# Fitting a nanobody to an acidic site with hydrophobic patches

How do you cover a surface that is both charged and greasy? Carboxylates are costly to take out of water unless they find polar partners, while the aliphatic and aromatic side chains beside them prefer nonpolar company. That is the problem posed by our site, on a 4'-phosphopantetheinyl transferase family protein from Streptomyces.

Here is the target: MGIDAEESAPLPEGVLDLVALPPERDLVERLGAQSDAVAWDRLLFSCKEAVYKVWFPLAQRMLGFDGARIDIDSRGFFSAWFLVPPPRAAGAPVPRLTGRWLHRDGLILTAIALPLSVSGSPVRATHTRAPSRALLGTEKR

And here is our starting nanobody: EVQLVESGGGLVQAGGSLRLSCVASGIEYGPFYGAWYRQPPGNERDWVATIVWGKTKYADSVKGRFTVSRDNAKNTLYLQMNSLEPEDTATYYCWDWKRKIWGQGTLVTVSS

A model of the two together, with the target as the first chain:
Amino acid sequence: MGIDAEESAPLPEGVLDLVALPPERDLVERLGAQSDAVAWDRLLFSCKEAVYKVWFPLAQRMLGFDGARIDIDSRGFFSAWFLVPPPRAAGAPVPRLTGRWLHRDGLILTAIALPLSVSGSPVRATHTRAPSRALLGTEKR
Amino acid sequence: EVQLVESGGGLVQAGGSLRLSCVASGIEYGPFYGAWYRQPPGNERDWVATIVWGKTKYADSVKGRFTVSRDNAKNTLYLQMNSLEPEDTATYYCWDWKRKIWGQGTLVTVSS
């Protein structure tokens, strides 16, 4: 499971350019034209944080912001497609994740739950926590 | 409990250089959705530079002169400022933009 929470406020100047792929910038612009009630750039970032929190326990290595493409709908769903070799769960590749988002009381929440096998409870939440990208962003440049 | 502490500010002649540091303490998951801002006297706080996952972005006014970097072993964000101009005079702030935590600021004065 991957969860992220943000205050609903725009990303700092310059940050969207660093986290968003070109189609994701178009997505943020389109959503913003439909509604200004949600900080859509912050939501995109939160989706990528949630994806990373699923990725890290499975892959045990860094995932760049360009390693997954996010799509967001206005009804509280988002999807992510891995653009790198996908992680594996229960011996199978997981090329795509789906998640939910919500905006309430000035907060943005994103959540991804991996489906388990057909014999399990596929939406049962786990309390596995991946470190934040800040903790894993130990790169020097 | 997370605290960001800037240091390295001071008085410098135009054309000179300074290196600012921002040290994070009390972290569970680090301060380093990091950005540098500056507030010139009597003005609003302006964005200077951001580093995210080793990628950097700069305000046009500082491109080519300022470099942001990170030393994760020391939990420290740096801003190297070269070719300083009087208009760079400001209080410089380190900011964790995910946690919305500011440092106390460090004053940089560039004399002509």
């Amino acid at each position: 499971m991957g969860i992220d929470a943000e205050e609903s406020a725009p990303l700092p100047e310059g940050v969207l350019d660093l986290v968003a792929l070109p189609p994701e910038r178009d997505l943020v612009e389109r959503l913003g034209a439909q509604s200004d009630a949600v900080a859509w750039d912050r939501l995109l970032f939160s989706c990528k944080e949630a994806v990373y929190k699923v990725w890290f326990p499975l892959a045990q290595r860094m995932l760049g912001f360009d390693g997954a493409r996010i799509d967001i709908d206005s009804r509280g769903f988002f999807s992510a497609w891995f653009l790198v070799p996908p992680p594996r769960a229960a011996g199978a590749p997981v090329p795509r994740l789906t998640g939910r988002w919500l905006h309430r009381d000035g907060l943005i929440l994103t959540a991804i739950a991996l489906p388990l096998s057909v014999s399990g409870s596929p939406v049962r939440a786990t309390h596995t926590r991946a470190p934040s990208r800040a903790l894993l962003g130990t790169e020097k440049r | 409990e997370v605290q960001l502490v800037e240091s390295g500010g001071g008085l410098v002649q135009a054309g000179g250089s300074l290196r600012l540091s921002c040290v994070a303490s009390g972290i569970e998951y680090g301060p380093f959705y990091g950005a540098w801002y500056r507030q010139p006297p009597g003005n609003e706080r302006d964005w200077v530079a951001t580093i995210v996952w080793g990628k950097t972005k700069y305000a046009d006014s500082v491109k080519g002169r300022f470099t942001v970097s990170r030393d994760n072993a020391k939990n420290t964000l740096y801003l190297q400022m070269n070719s300083l101009e009087p208009e760079d005079t400001a209080t410089y702030y380190c900011w964790d933009w995910k946690r919305k935590i500011w440092g106390q600021g460090t004053l940089v004065t560039v004399s002509s």

All the structures and binding effects we discuss are predicted by computation, and none has been measured. Numbering runs sequentially along each chain, without an antibody scheme. Substitutions are always in the nanobody, and each mutant is built on and compared with the baseline, the best design so far.

## Y33N, W53Y and K98Y

We begin with a substitution in each binding loop. In CDR1, Y33 rests on target F45 and E49 and hydrogen-bonds to E49. In CDR2, W53 lies against target Y52, M62 and F65. In CDR3, K98 forms salt bridges with target D4, E6 and E49.

The mutant is predicted to impair binding, so we keep the starting design. It cannot be placed reliably on the target, leaving us only to suspect the lost ring at 33 or the lost charge at 98.

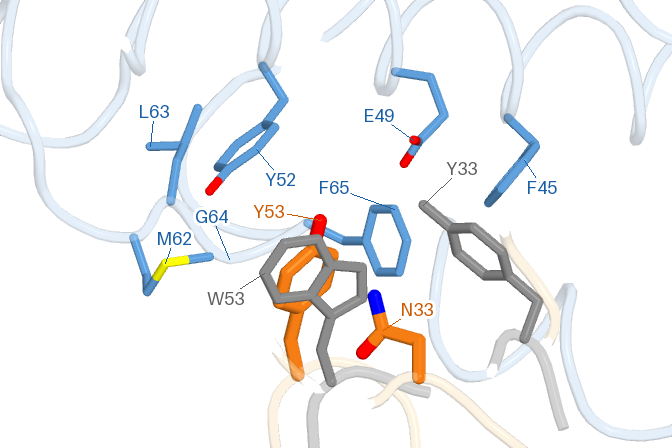
W53Y and Y33N near target F45, E49, Y52 and F65, with old side chains gray, new ones orange and target residues blue. In every panel, a dashed line is a polar contact in that particular model; the discussion ignores those that don't recur across predictions.

## W53R and G54D

Now W53 gives up its ring, which lies on target Y52, M62 and F65, for arginine. G54, which only grazes target E139 and R141, becomes aspartate.

Together they are predicted to improve binding, and both enter the baseline. R53 keeps those packing partners, adds a salt bridge to target E49, and hydrogen-bonds to the target backbone at K48 and L63. D54 just brushes target G64. A flexible, polar side chain may suit this mixed patch better than a bulky ring, though we cannot separate the two substitutions.

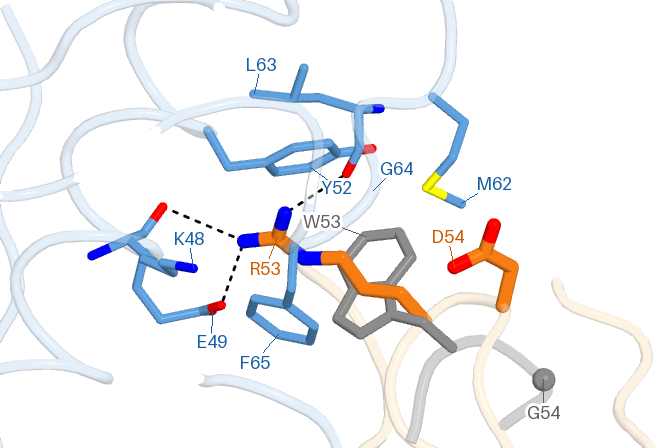
W53R and G54D with target K48, E49, Y52, L63 and F65.

## P31D and K100H

P31 in CDR1 makes only glancing contact with target E49, while K100 in CDR3 lies along target E7 and pairs with its charge.

Predicted binding is about unchanged, and the baseline stays. D31 brings a negative charge near E49, and H100 touches E7 without the salt bridge. Both look unfavorable on paper, so either they matter little or something offsets them.

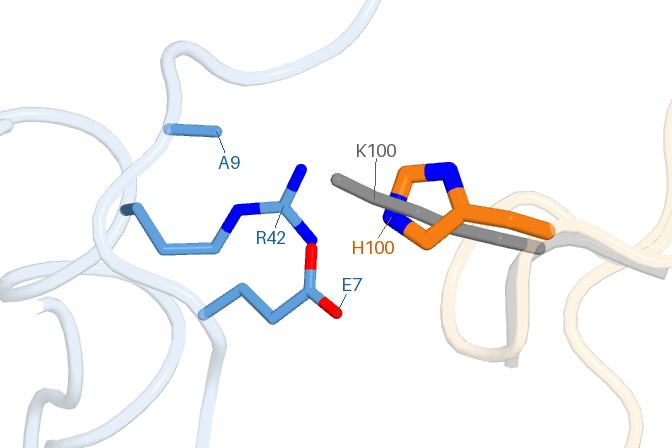
K100H with target E7, A9 and R42.

## T50Y and K98P

In the baseline, T50 of CDR2 lightly touches target E13, V15 and L18, and K98 bridges to target D4 and E6.

This pair is predicted to impair binding and is set aside. We have no trustworthy model of the complex. Tyrosine may be too large for its space, and proline both removes a charge and constrains the loop.

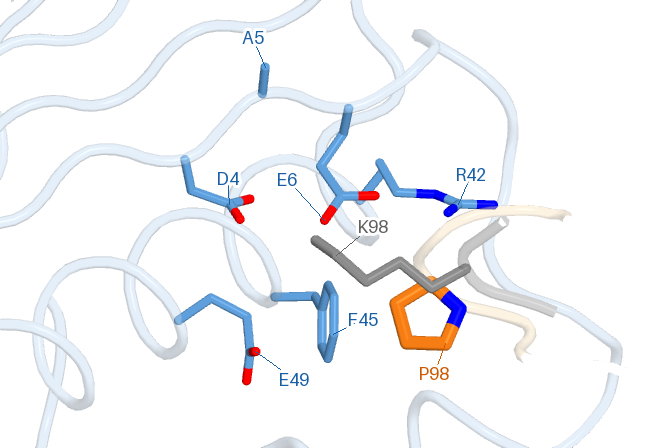
K98P with target D4, E6, F45 and E49.

## Y33L and K98G

Leucine replaces the tyrosine that sits on target F45 and E49, and glycine replaces the lysine paired with target D4 and E6.

The prediction is impaired binding, so neither is kept. Again, no dependable binding arrangement emerges. Leucine lacks a flat aromatic face and glycine offers the acids no charge, and either could be responsible.

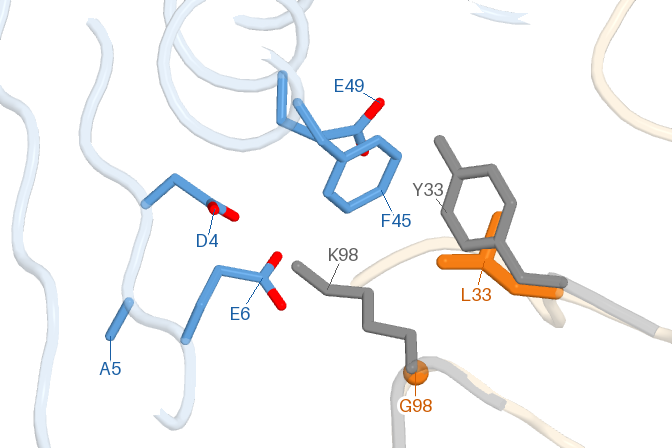
K98G and Y33L, with the mutant laid onto the earlier design's pose, near target D4, E6, F45 and E49.

## K100N

Here we change only K100, which packs against target E7 and forms a salt bridge with it.

Asparagine is predicted to improve binding and joins the baseline. Yet N100 hardly reaches E7, and the nanobody's K55 loses its salt bridge to target D66. The contacts do not explain the gain, which warns us against judging a design by its salt bridges alone.

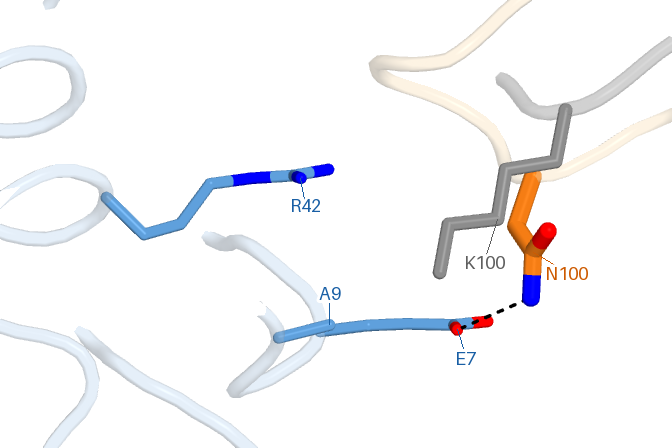
K100N with target E7, A9 and R42.

## W95S and K98R

Both positions are in CDR3. W95 covers target P12, while K98 pairs with target D4 and E6 and also packs against E6.

We get a predicted impairment of binding, and the baseline holds. S95 has no lasting contact. R98 bridges to target D4, E6 and E49 and touches F45, but approaches the target's positive K53. The nanobody's W47 also gains contact with target G14. Uncovering the proline, or crowding like charges, may outweigh these additions.

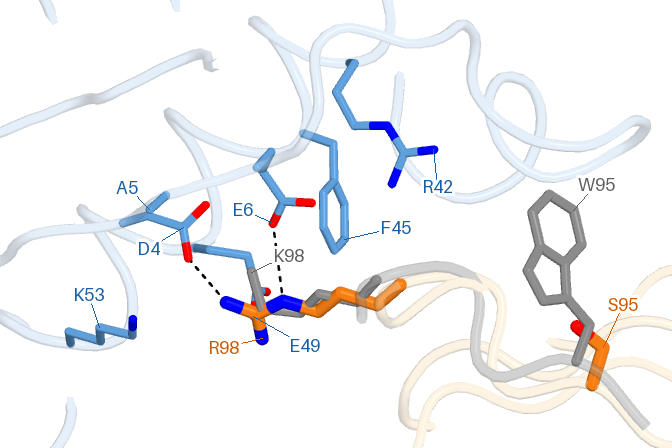
K98R and W95S with target D4, E6, F45, E49 and K53.

## G30N and Y58F

Neither G30 in CDR1 nor Y58 in CDR2 is in steady contact with the target.

Binding is predicted to stay much the same, and we carry neither forward. The new residues make no steady contact either, which plausibly explains the indifference, although nanobody W47 again picks up target G14.

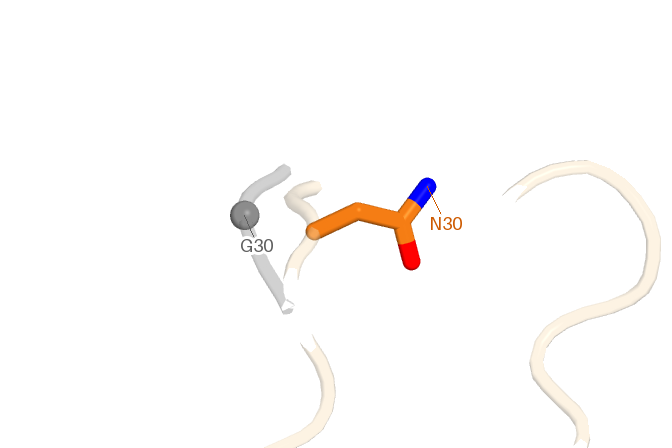
G30N, with no target residue close enough to draw.

## F32D and K55R

F32 in CDR1 has no regular partner on the target, and K55 in CDR2 now leans on target L18.

This mutant is predicted to improve binding and becomes the baseline. R55 still leans on L18 and also hydrogen-bonds to its backbone, while D32 stays out of contact. Nanobody W47 gains target G14. Arginine's reach and hydrogen-bond donors offer a likely explanation, but D32 may contribute indirectly.

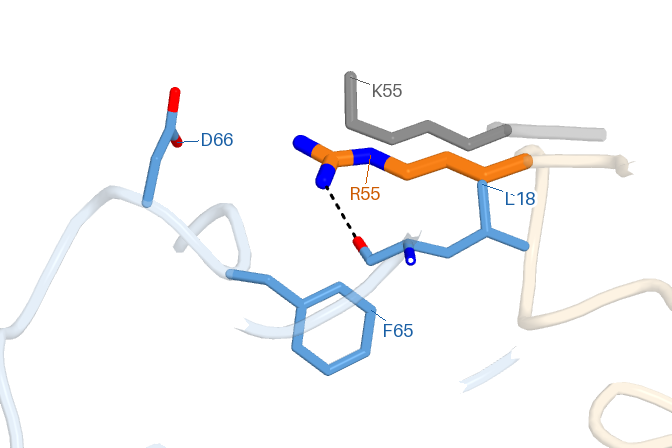
K55R with target L18, F65 and D66.

## Y33R and N100I

Y33, resting on target F45 and hydrogen-bonded to E49, becomes arginine. N100, at the fringe of target E7, becomes isoleucine.

These substitutions are predicted to impair binding severely, and we drop them. R33 touches F45 and bridges to target E6 and E49, but sits near the target's R42. I100 packs against target E7 and A9. Elsewhere, nanobody K98 comes near target K53, T50 loses its hydrogen bond to the backbone of target E13, and V52 loses target V15. Perhaps exchanging a ring for a charge unsettles the wider interface, though isoleucine may share the blame.

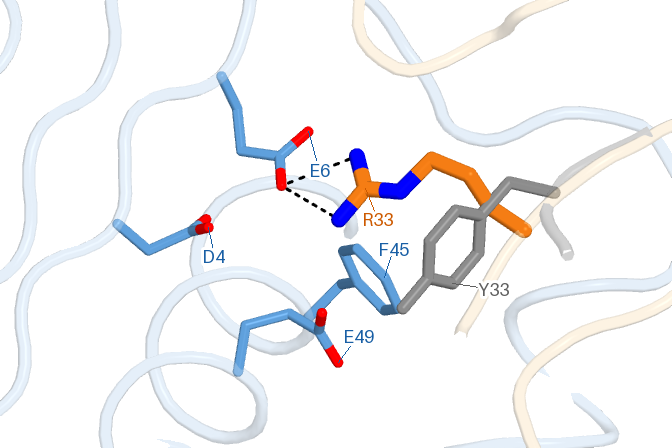
Y33R with target D4, E6, F45 and E49.

## D32N and G34M

These CDR1 positions flank Y33, and neither touches the target consistently.

Improved binding is predicted, so both pass into the baseline. N32 and M34 make no consistent contact either, but nanobody T50 now packs against target V15. An effect on loop shape is possible, since direct contacts give no explanation.

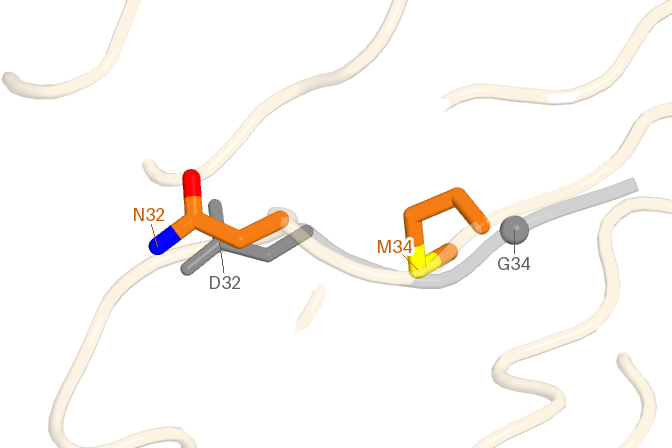
D32N and G34M, with no target residue near enough to show.

## P31L, T50S and T56I

P31 currently has no steady target contact. T50 hydrogen-bonds to the backbone of target E13 and touches V15, and T56, also in CDR2, skims target L18.

The trio is predicted to improve binding and is carried forward. S50 keeps the hydrogen bond but lets go of V15, L31 remains unengaged, and I56 still only skims L18. Meanwhile, nanobody W47 gains a hydrogen bond to the E13 backbone, and W97 gains packing against target L11 and R42. The nanobody may be settling more closely, but no single substitution can claim that.

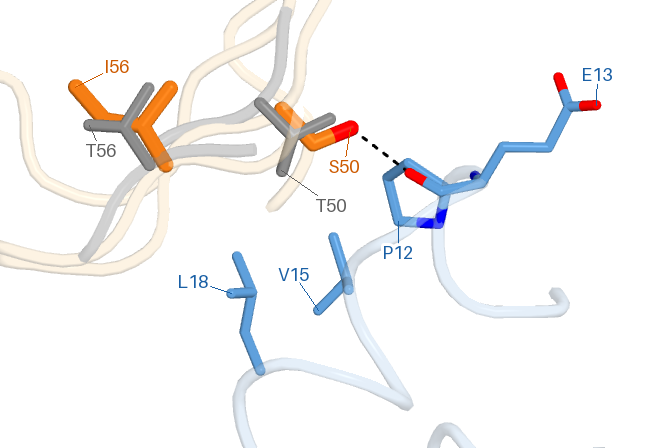
T50S and T56I with target P12, E13, V15 and L18.

## Y33F and R53N

Y33, against target F45 and E49, loses the hydroxyl that bonds to E49. Asparagine replaces R53, which bridges to E49, packs against target Y52 and F65, and bonds to the L63 backbone.

Predicted binding scarcely moves, and the baseline is retained. F33 keeps the packing, while N53 only grazes F65. Nanobody R55 loses its bridge to target D66, and W97 and K98 lose packing against target R42 and E6, respectively. This suggests that the ring at 33 matters more than its hydroxyl, and that charge at 53 is dispensable.

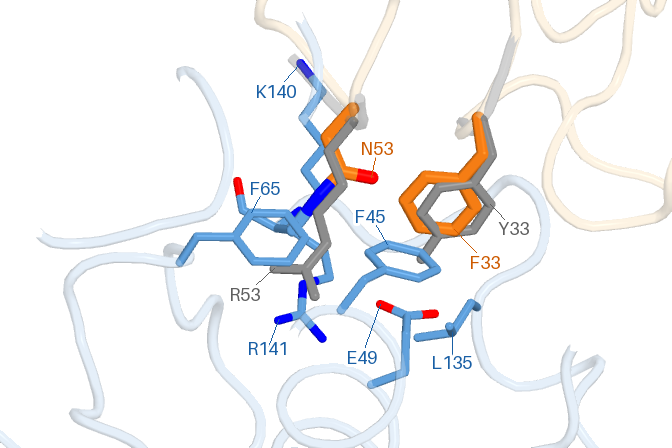
Y33F and R53N, with the old binder laid onto the new pose, near target F45, E49 and F65.

## K57I

K57 in CDR2 lies across target G14 and L18 and ends in a salt bridge with target D17.

On its own, isoleucine is predicted to impair binding, so lysine stays. I57 preserves the packing but cannot pair with D17. Nanobody V52 also loses target V19, and R55 loses its polar links to target L18 and D66. The D17 salt bridge probably helps hold this loop in place.

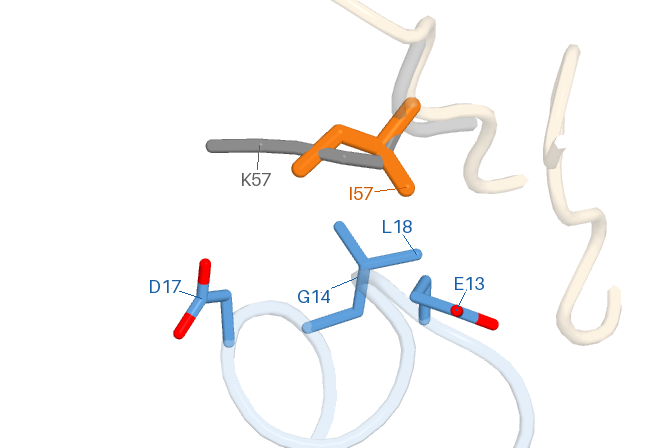
K57I with target E13, G14, D17 and L18.

## R53K

We exchange one positive residue for another where R53 contacts target E49, Y52, F65 and the backbone of L63.

There is no appreciable change in predicted binding, and arginine remains. The lysine keeps the E49 salt bridge and F65 packing, so the contacts with Y52 and L63 appear to add little.

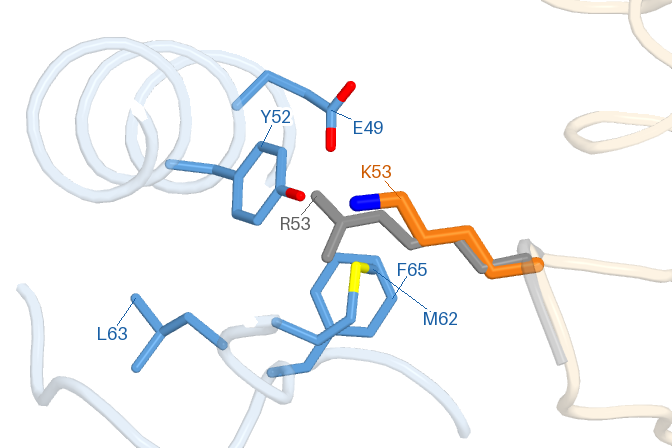
R53K with target E49, Y52, L63 and F65.

## What this target wants

The best design overall comes from the P31L, T50S and T56I mutant. It also carries F32N, G34M, W53R, G54D, K55R and K100N relative to the start. Together these are predicted to improve binding greatly, and the interface is modelled with confidence.

Here is its sequence: EVQLVESGGGLVQAGGSLRLSCVASGIEYGLNYMAWYRQPPGNERDWVASIVRDRIKYADSVKGRFTVSRDNAKNTLYLQMNSLEPEDTATYYCWDWKRNIWGQGTLVTVSS

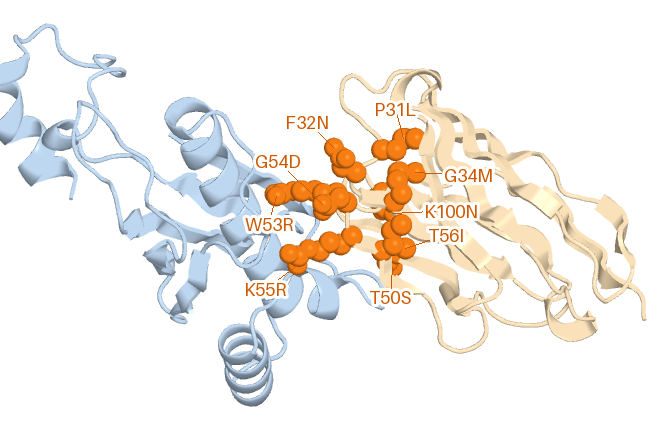
The whole final complex, with the target pale blue, the binder pale orange and side chains that differ from the start as orange spheres.

The predictions favor aromatic rings over the target's nonpolar patches: tyrosine or phenylalanine at 33 against target F45, W95 on target P12, and W97 among target L11, P12, V15 and F45. Framework W47 covers target E13 and G14, and V52 meets target V15, L18, V19 and F65. Since W47, V52 and W97 are never substituted, their case rests on contacts alone.

Around this core, the predictions favor positive charge in particular places. K57 opposite target D17 has the clearest support. K98 opposite target D4 and E6, and R55 beside target L18, are supported only by combined substitutions. Position 53 accepts several polar side chains, and at 100, beside target E7, neutral asparagine is preferred to lysine. Position 50 seems suited to a small hydroxyl residue that can bond to the backbone of target E13.

Finally, the predictions argue against removing the charge at 57 and, less directly, against losing the rings at 33 and 95, replacing K98, or adding bulk at 50. Even on this acidic surface, they give us no reason to add positive charge indiscriminately, because the target's own R42 and K53 lie close to its acids.